User: What chemical problem does this site on the small ubiquitin-related modifier (SUMO) protein from Striga pose for a nanobody?

Target: MASAKVKKESEGPITVKIQIDRGGQIGQQSRSFTIHMDDPLRRIMLDFCDFFNLIYPLLRFTFEGLRIRESHTARDLGIEDGDVIDVFSEATGGYMLKINS

Starting nanobody: QVQLVESGGGLVQAGGSLRLSCAASGFTIEGKRNRWYRQAPGKEREWVAAIKADGSGTYYADSVKGRFTISRDNAKNTVYLQMNSLKPEDTAVYYCNVSERDPSGRQIFYWGQGTQVTVSA

This is the structural model for those sequences.
Amino acid sequence: MASAKVKKESEGPITVKIQIDRGGQIGQQSRSFTIHMDDPLRRIMLDFCDFFNLIYPLLRFTFEGLRIRESHTARDLGIEDGDVIDVFSEATGGYMLKINS
Amino acid sequence: QVQLVESGGGLVQAGGSLRLSCAASGFTIEGKRNRWYRQAPGKEREWVAAIKADGSGTYYADSVKGRFTISRDNAKNTVYLQMNSLKPEDTAVYYCNVSERDPSGRQIFYWGQGTQVTVSA
């Protein structure tokens, strides 16, 4: 006899907001995404860039000060419903493409 | 200045127990989300346990469910992680995290410096 695992509290979809402070008169731009805890975060990071016409390799995505790698999931980082991912521009030149090792 | 300080880590044999504490100063933990994370050598930091901002619920990673208990004492401004039935794979640096939203809706978060837990076979 198989029994179902209890997954309600941690397995439902969550809503995550990604935001970037463009500065000046533009201010913050943000977009919310519905994801599952084990989805790689790369997808919503790329979708965020496509939506705002941003160049993904020039940006750094962070959660509570931790850099997000492309393969990270919400479960890996403890991201929960309503949490926010902060984005920074690497506009100061140089070596933006070397965020991962 | 705001600060989170973890304590209670150490060396313990498999099957043993430890209780971690995370004391906050410079702000109150009541009304904020409290979480524990851990990071083993060579691995990404992973979530372990959380308590809702209003204290109405607790949540655990599958790997620790039934063995670990997160709790909060608002009067002492302290979050705890009771770890029972410890396994060698629980060996890691354990980090306390507290978060809240500012009036504009942006999440503000605080991290402790971490405390080492080592579980020997």

Reply: The site mixes acidic side chains with hydrophobic patches and exposed backbone, so a binder must satisfy charges while covering nonpolar surface. All structures and binding changes here are computed from modelled interfaces, not measured. Numbering runs sequentially along each chain, not by an antibody scheme. Substitutions always refer to the binder and are made on the working design, the best so far.

User: Would R35H, N97R, R101K and F109N leave predicted binding unaffected?

Reply: No, it drops. In the starting design, Arg35 of CDR1 forms salt bridges with target Glu64 and Asp83, packs against Phe63 and hydrogen-bonds to the Gly78 backbone. Histidine is shorter and mostly neutral, so probably cannot do all that. Three CDR3 contacts also change, and the variant has no reliable pose, leaving the cause uncertain.

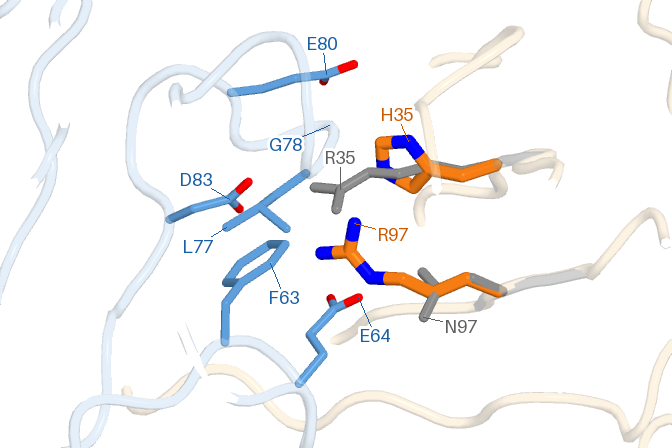
R35H and N97R overlaid on the earlier pose near target Phe63, Glu64 and Asp83, with old side chains gray, new ones orange and target residues blue. Throughout, dashed lines are the polar contacts of just the one model drawn; a bond that most other predictions lack is treated as absent in the text.

User: Characterise the outcome of R33A with A50Y.

Reply: Predicted binding is impaired. Alanine cannot keep the salt bridges from Arg33 in CDR1 to target Glu80 and Asp83, while tyrosine adds bulk where Ala50 in CDR2 just grazes Glu80. Without a dependable pose, neither can be singled out.

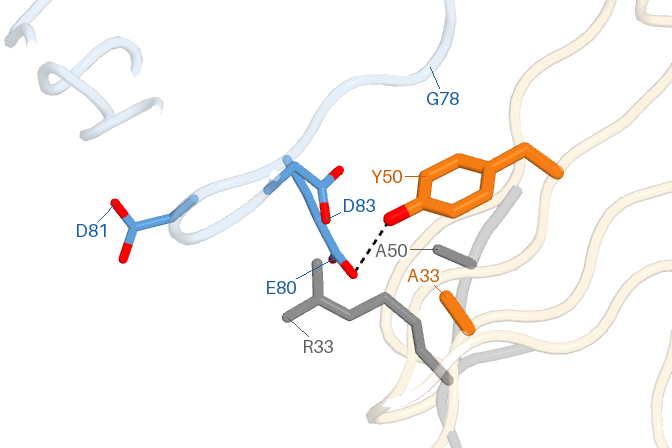
R33A and A50Y near target Glu80 and Asp83.

User: How would R101M and Q107E change the interaction?

Reply: They are predicted to weaken it. In CDR3, Arg101 hydrogen-bonds to the target's Gly82 backbone, and Gln107 bonds to Asp83 and rests on Val84. The new pose is uncertain, but glutamate plausibly meets repulsion among the target's acids.

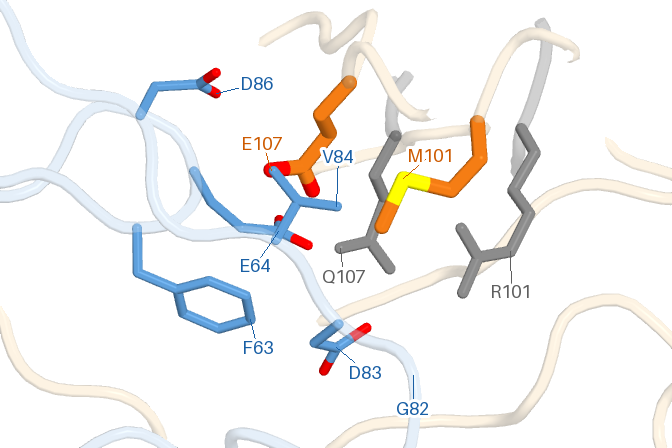
Q107E and R101M near target Gly82, Asp83 and Val84.

User: Any binding penalty from R35H, Y59H, S99P and G105L?

Reply: Yes, a predicted penalty, with no clear pose. Binder Tyr59 and Gly105 have no stable contacts and Ser99 only brushes target Glu64. Losing Arg35 is the obvious suspect, though proline could also distort CDR3.

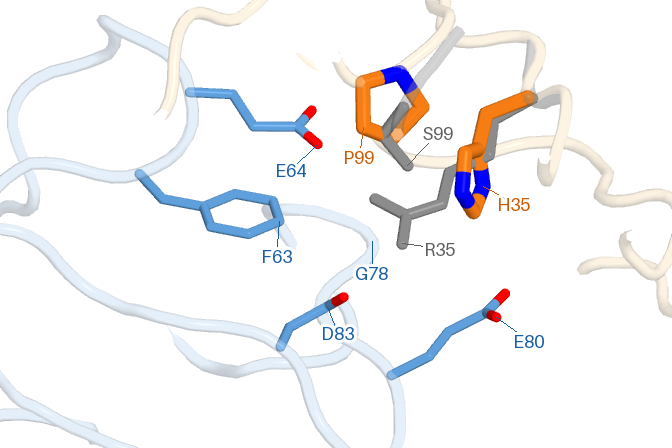
R35H and S99P overlaid on the earlier pose near target Glu64 and Asp83.

User: True or false: the variant with R33Y, R35Y, N97Y and R101K is predicted to bind less tightly than the working design.

Reply: True, less tightly in the model, which cannot place it confidently. Tyrosines replace both CDR1 arginines and Asn97, a hydrogen-bond partner of target Glu64. Bulky neutral rings may suit these clustered acids poorly.

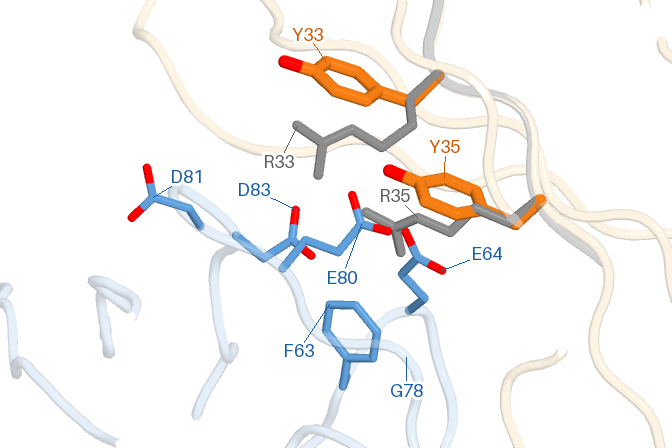
R35Y and R33Y overlaid on the earlier pose near target Glu64, Glu80 and Asp83.

User: Is it true that R35L and S99N would leave binding unaffected?

Reply: No, binding is expected to drop. Leucine might still cover target Phe63, but offers nothing to Glu64, Asp83 or the Gly78 backbone. That suggests position 35 needs more than hydrophobic bulk, although the pose is unresolved and S99N may contribute.

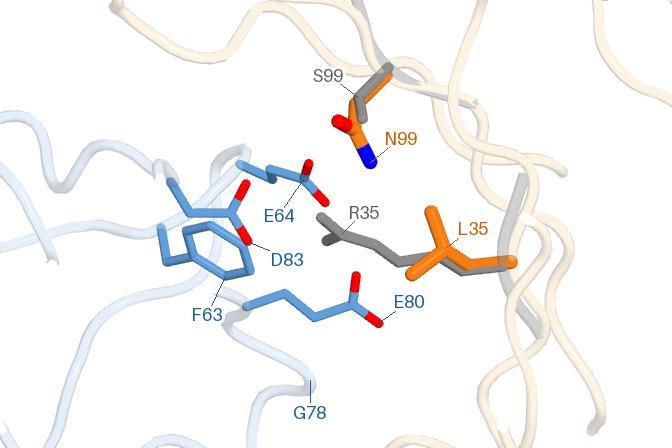
R35L and S99N overlaid on the earlier pose near target Phe63, Glu64 and Asp83.

User: What is the outcome of R33K, A50Q, S99Y and F109H?

Reply: Impaired binding is predicted, without a trustworthy pose. Lysine keeps the charge at 33, but positions 50 and 99 grow beside target acids. Phe109 of CDR3, which lies against target Glu64 and Gly65, becomes a smaller, more polar ring that may pack less well.

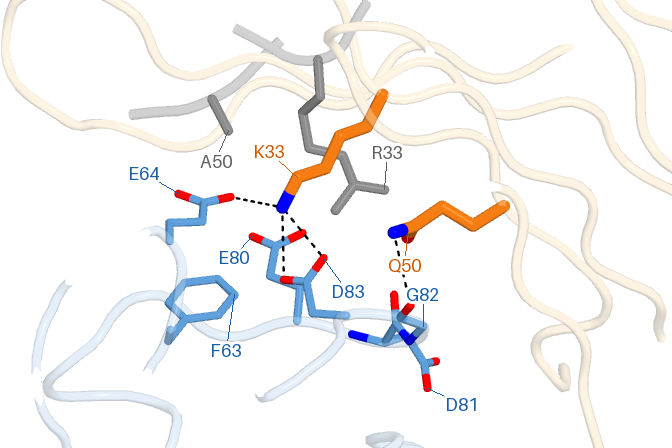
R33K and A50Q near target Glu80 and Asp83.

User: What would R33L and Y59N do to the interaction?

Reply: They would weaken it, the model says. Leucine puts a nonpolar group where Arg33 meets target Glu80 and Asp83, and Tyr59 in CDR2 has no lasting contact to lose. No firm pose shows which matters.

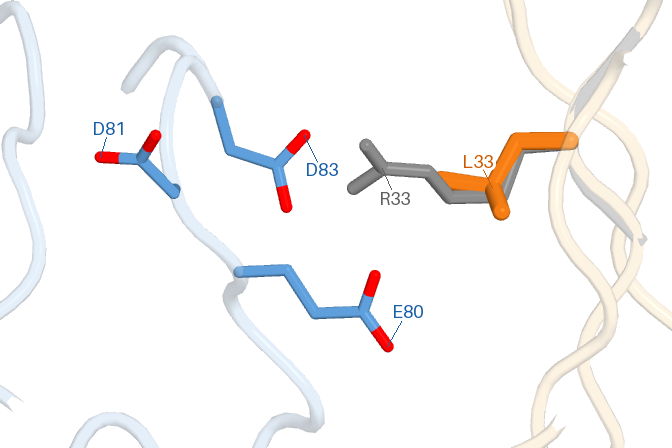
R33L overlaid on the earlier pose near target Glu80, Asp81 and Asp83.

User: Is there a penalty for N97R, R101M, R106I and F109N?

Reply: Yes, a computed penalty, and the pose is doubtful. Binder Arg106 has no steady partner, but the others alter hydrogen bonds to target Glu64 and Gly82 and remove the ring covering Gly65. Asparagine probably cannot replace that flat surface.

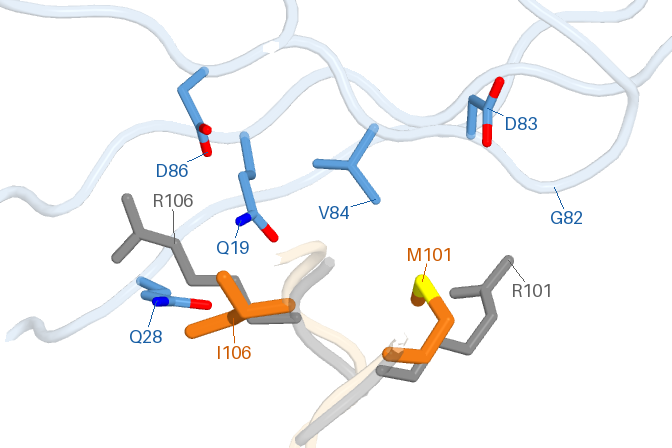
R101M and R106I overlaid on the earlier pose near target Gln19, Gly82 and Val84.

User: True or false: R33K with S99K lowers predicted binding.

Reply: True, it binds less tightly in the prediction. Position 33 stays positive and position 99 gains a charge near target Glu64, which looks complementary, yet no convincing pose emerges. Charge alone is apparently not enough.

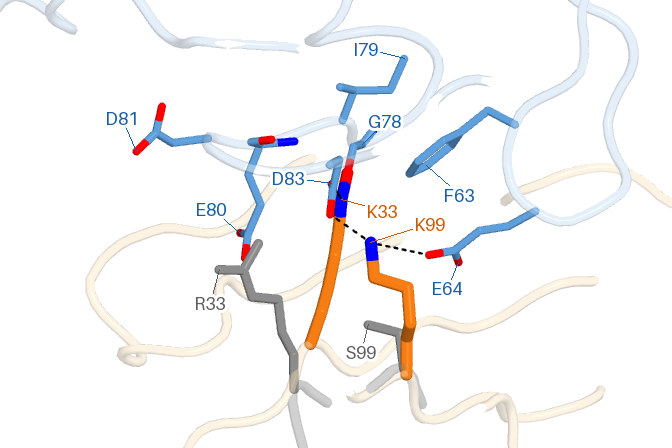
R33K and S99K near target Glu64, Glu80 and Asp83.

User: Would R33S and R101I leave binding unaffected?

Reply: No, predicted binding rises, and this becomes the working design. Ser33 gives up the salt bridges to target Glu80 and Asp83 and makes no stable contact. Ile101 trades the hydrogen bond to Gly82 for packing against Val84, on a target strand.

Two branched hydrocarbon side chains fit together well, which may explain the gain, though neither substitution is tested alone. Arg33's salt bridges are evidently dispensable here, so their loss need not explain the earlier drops.

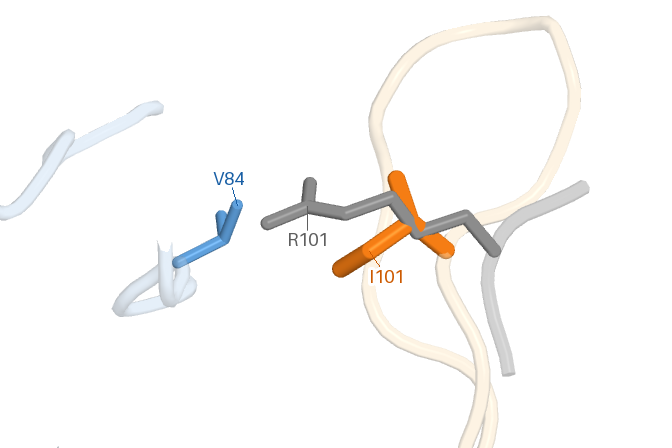
R101I beside target Val84, with the old binder overlaid on the new pose.

User: Characterise the outcome of R35Y, Q107N, F109G and Y110Q.

Reply: Predicted binding is severely impaired, with no reliable pose. Binder Gln107, now bonded to the target's Val84 backbone, is shortened, and Tyr110 has no steady contact. Likelier causes are losing Arg35's salt bridges and stripping away the Phe109 ring.

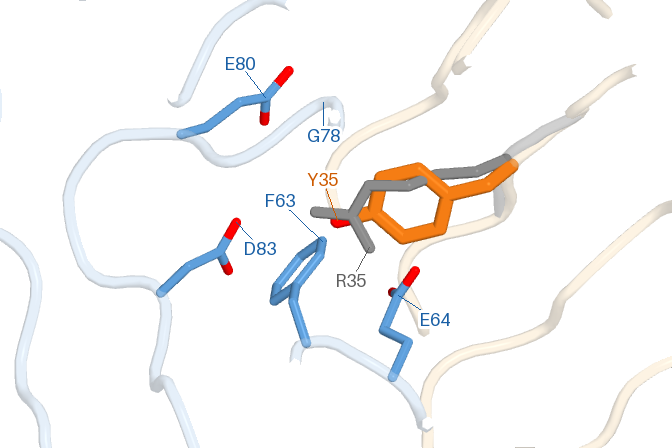
R35Y overlaid on the earlier pose near target Phe63, Glu64 and Asp83.

User: How would R35M, N97K, R106N and F109I change the interaction?

Reply: They are expected to weaken it greatly, leaving the pose undetermined. Methionine has length but lacks Arg35's charge, and isoleucine lacks Phe109's flat face. Binder Arg106 also gives up a salt bridge it now makes with target Asp21, while lysine lengthens position 97 at the edge of Glu64.

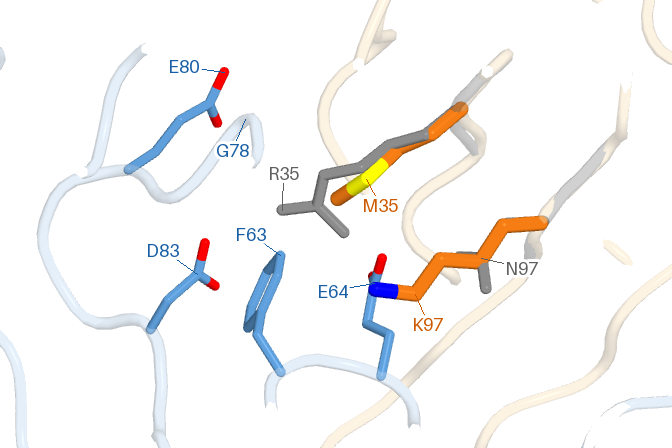
R35M and N97K overlaid on the earlier pose near target Phe63, Glu64 and Asp83.

User: Any binding penalty from G31N, A53P, S104Y and Q107N?

Reply: None; the prediction is a bonus, and all four join the working design. In place of Gln107's bond to the target's Val84 backbone, Asn107 hydrogen-bonds to Glu64 and Asp86 and packs on Val84. The pose shifts, and Arg35 loses its salt bridge to Glu64.

Binder Asn31 and Pro53 make no stable contacts, and Tyr104, like the serine, only skims target Gln28. A short amide bridging two acids is a plausible explanation, but it is not isolated, and Q107N also appears in the losing twelfth step.

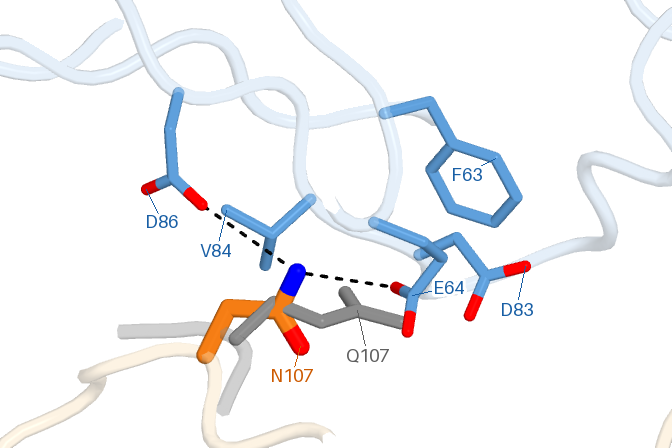
Q107N near target Glu64, Val84 and Asp86.

User: True or false: the variant with S33K, Y104S, I108E and F109H is predicted to bind less tightly.

Reply: True, far less tightly, with no credible pose in the model. Binder positions 33, 104 and 108 have little or no contact to lose. Suspicion falls on replacing Phe109 over target Glu64 and Gly65, or on adding glutamate near an acidic surface.

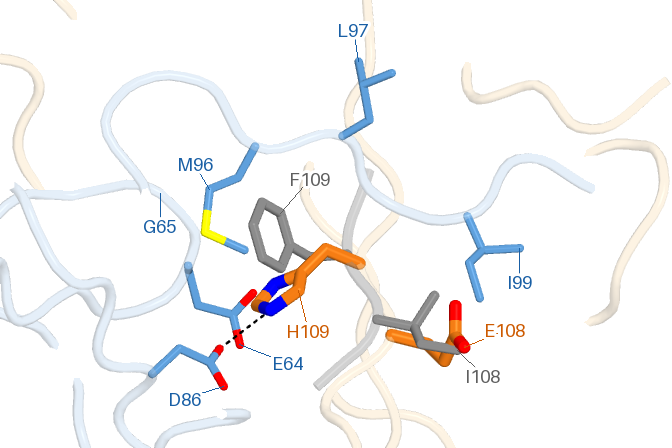
F109H and I108E near target Glu64, Gly65 and Asp86.

User: Is it true that N97S and N107L would leave binding unaffected?

Reply: No, computed binding falls steeply. Binder Asn97 now scarcely reaches target Glu64, whereas Asn107 bonds to both Glu64 and Asp86. Leucine is similar in size but cannot donate those bonds, a likely cause even though the new pose is uncertain.

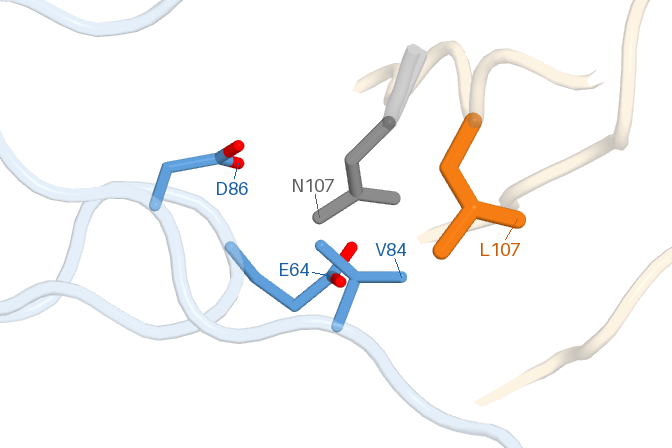
N107L overlaid on the earlier pose near target Glu64, Val84 and Asp86.

User: What is the outcome of S33R, I101R, Y104S and N107Q?

Reply: Predicted binding is greatly impaired. With these starting residues restored, Arg33 forms salt bridges with target Glu64, Glu80 and Asp83, Arg101 meets Gly82 and Asp83, and Arg35 regains Glu64. But positions 101 and 107 no longer pack on Val84, Gln107 keeps Glu64 without Asp86, and binder Gly105 loses a backbone hydrogen bond to target Gln19. The added ion pairs apparently cannot make up for that fit, perhaps because charges are costly to pull out of water.

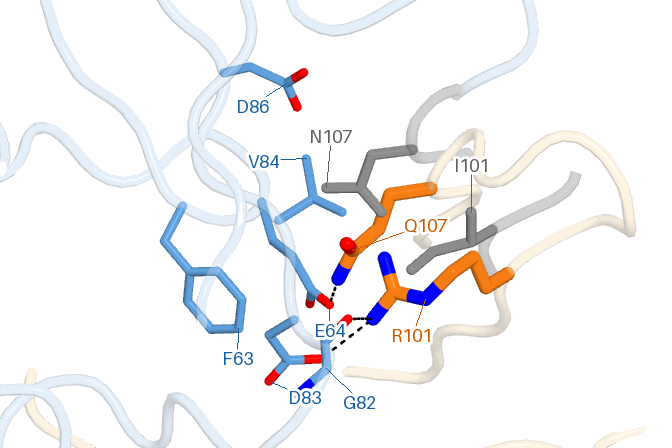
N107Q and I101R near target Glu64, Asp83, Val84 and Asp86.

User: How would G105T and Y110W change the interaction?

Reply: They would weaken it sharply in the prediction, which yields no settled pose. Binder Tyr110 has no stable contact, but Gly105 bonds through its backbone to target Gln19. Branched threonine may disfavor a loop shape that glycine allows.

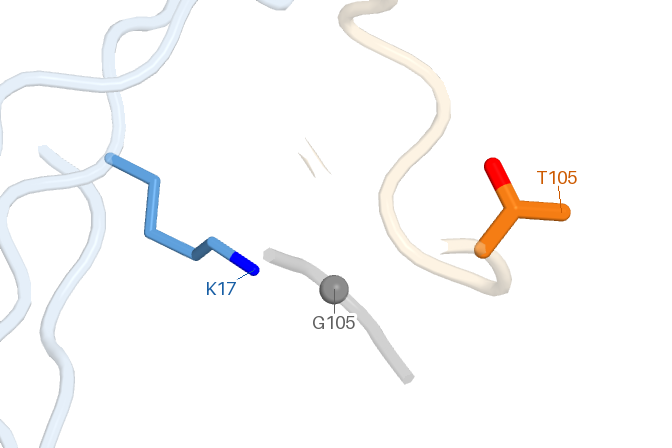
G105T overlaid on the earlier pose near target Lys17.

User: Any penalty from K32Y, P53I, E100R and Y104L?

Reply: Yes, a large predicted one. None of these binder positions holds the target steadily, and only Tyr104's light touch on Gln28 disappears, so their own contacts do not explain it. The pose shifts and Asn107 loses target Glu64, suggesting an indirect effect through loop shape.

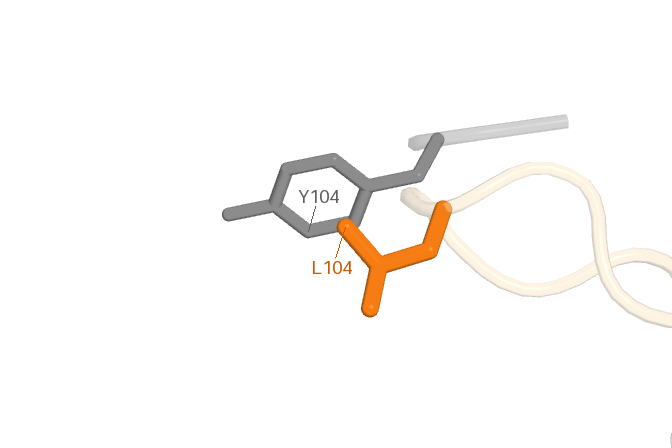
Y104L, with no target residue close enough to be drawn.

User: Which design is best overall?

Reply: The one from step fourteen, carrying G31N, R33S, A53P, R101I, S104Y and Q107N. It is predicted to bind far better than the start, with moderate confidence in its interface.

Final design: QVQLVESGGGLVQAGGSLRLSCAASGFTIENKSNRWYRQAPGKEREWVAAIKPDGSGTYYADSVKGRFTISRDNAKNTVYLQMNSLKPEDTAVYYCNVSEIDPYGRNIFYWGQGTQVTVSA

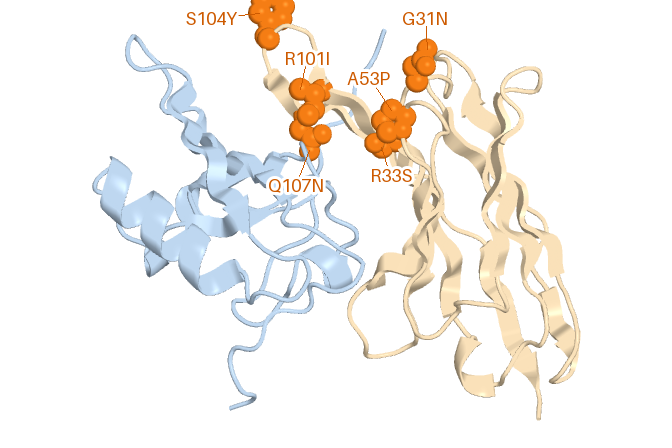
The final complex, with the target pale blue, the binder pale orange and side chains that differ from the start as orange spheres.

User: What does this target want from a binder?

Reply: The predictions favor well-placed polar groups amid close packing. Position 35 suits arginine, which reaches target Phe63, Gly78 and Asp83. In CDR3, they favor branched, hydrophobic Ile101 against target Val84, a short amide at 107 between Glu64 and Asp86, a flat Phe109 over Glu64 and Gly65, Gly105 beside Gln19 and a small Ser99 bonding to Glu64. These preferences are inferred from combined substitutions.

The binder's framework, never varied, supplies much of the rest. Tyr37, Arg45 and Trp111 cover target Leu66, Trp47 lies on Leu77 and Gly78, and Glu44 pairs with Arg69.

The predictions argue against replacing Arg35 or Phe109, putting an acid or hydrocarbon at 107, adding positive charge simply because the site is acidic, and assuming that loop residues without contacts are free to change.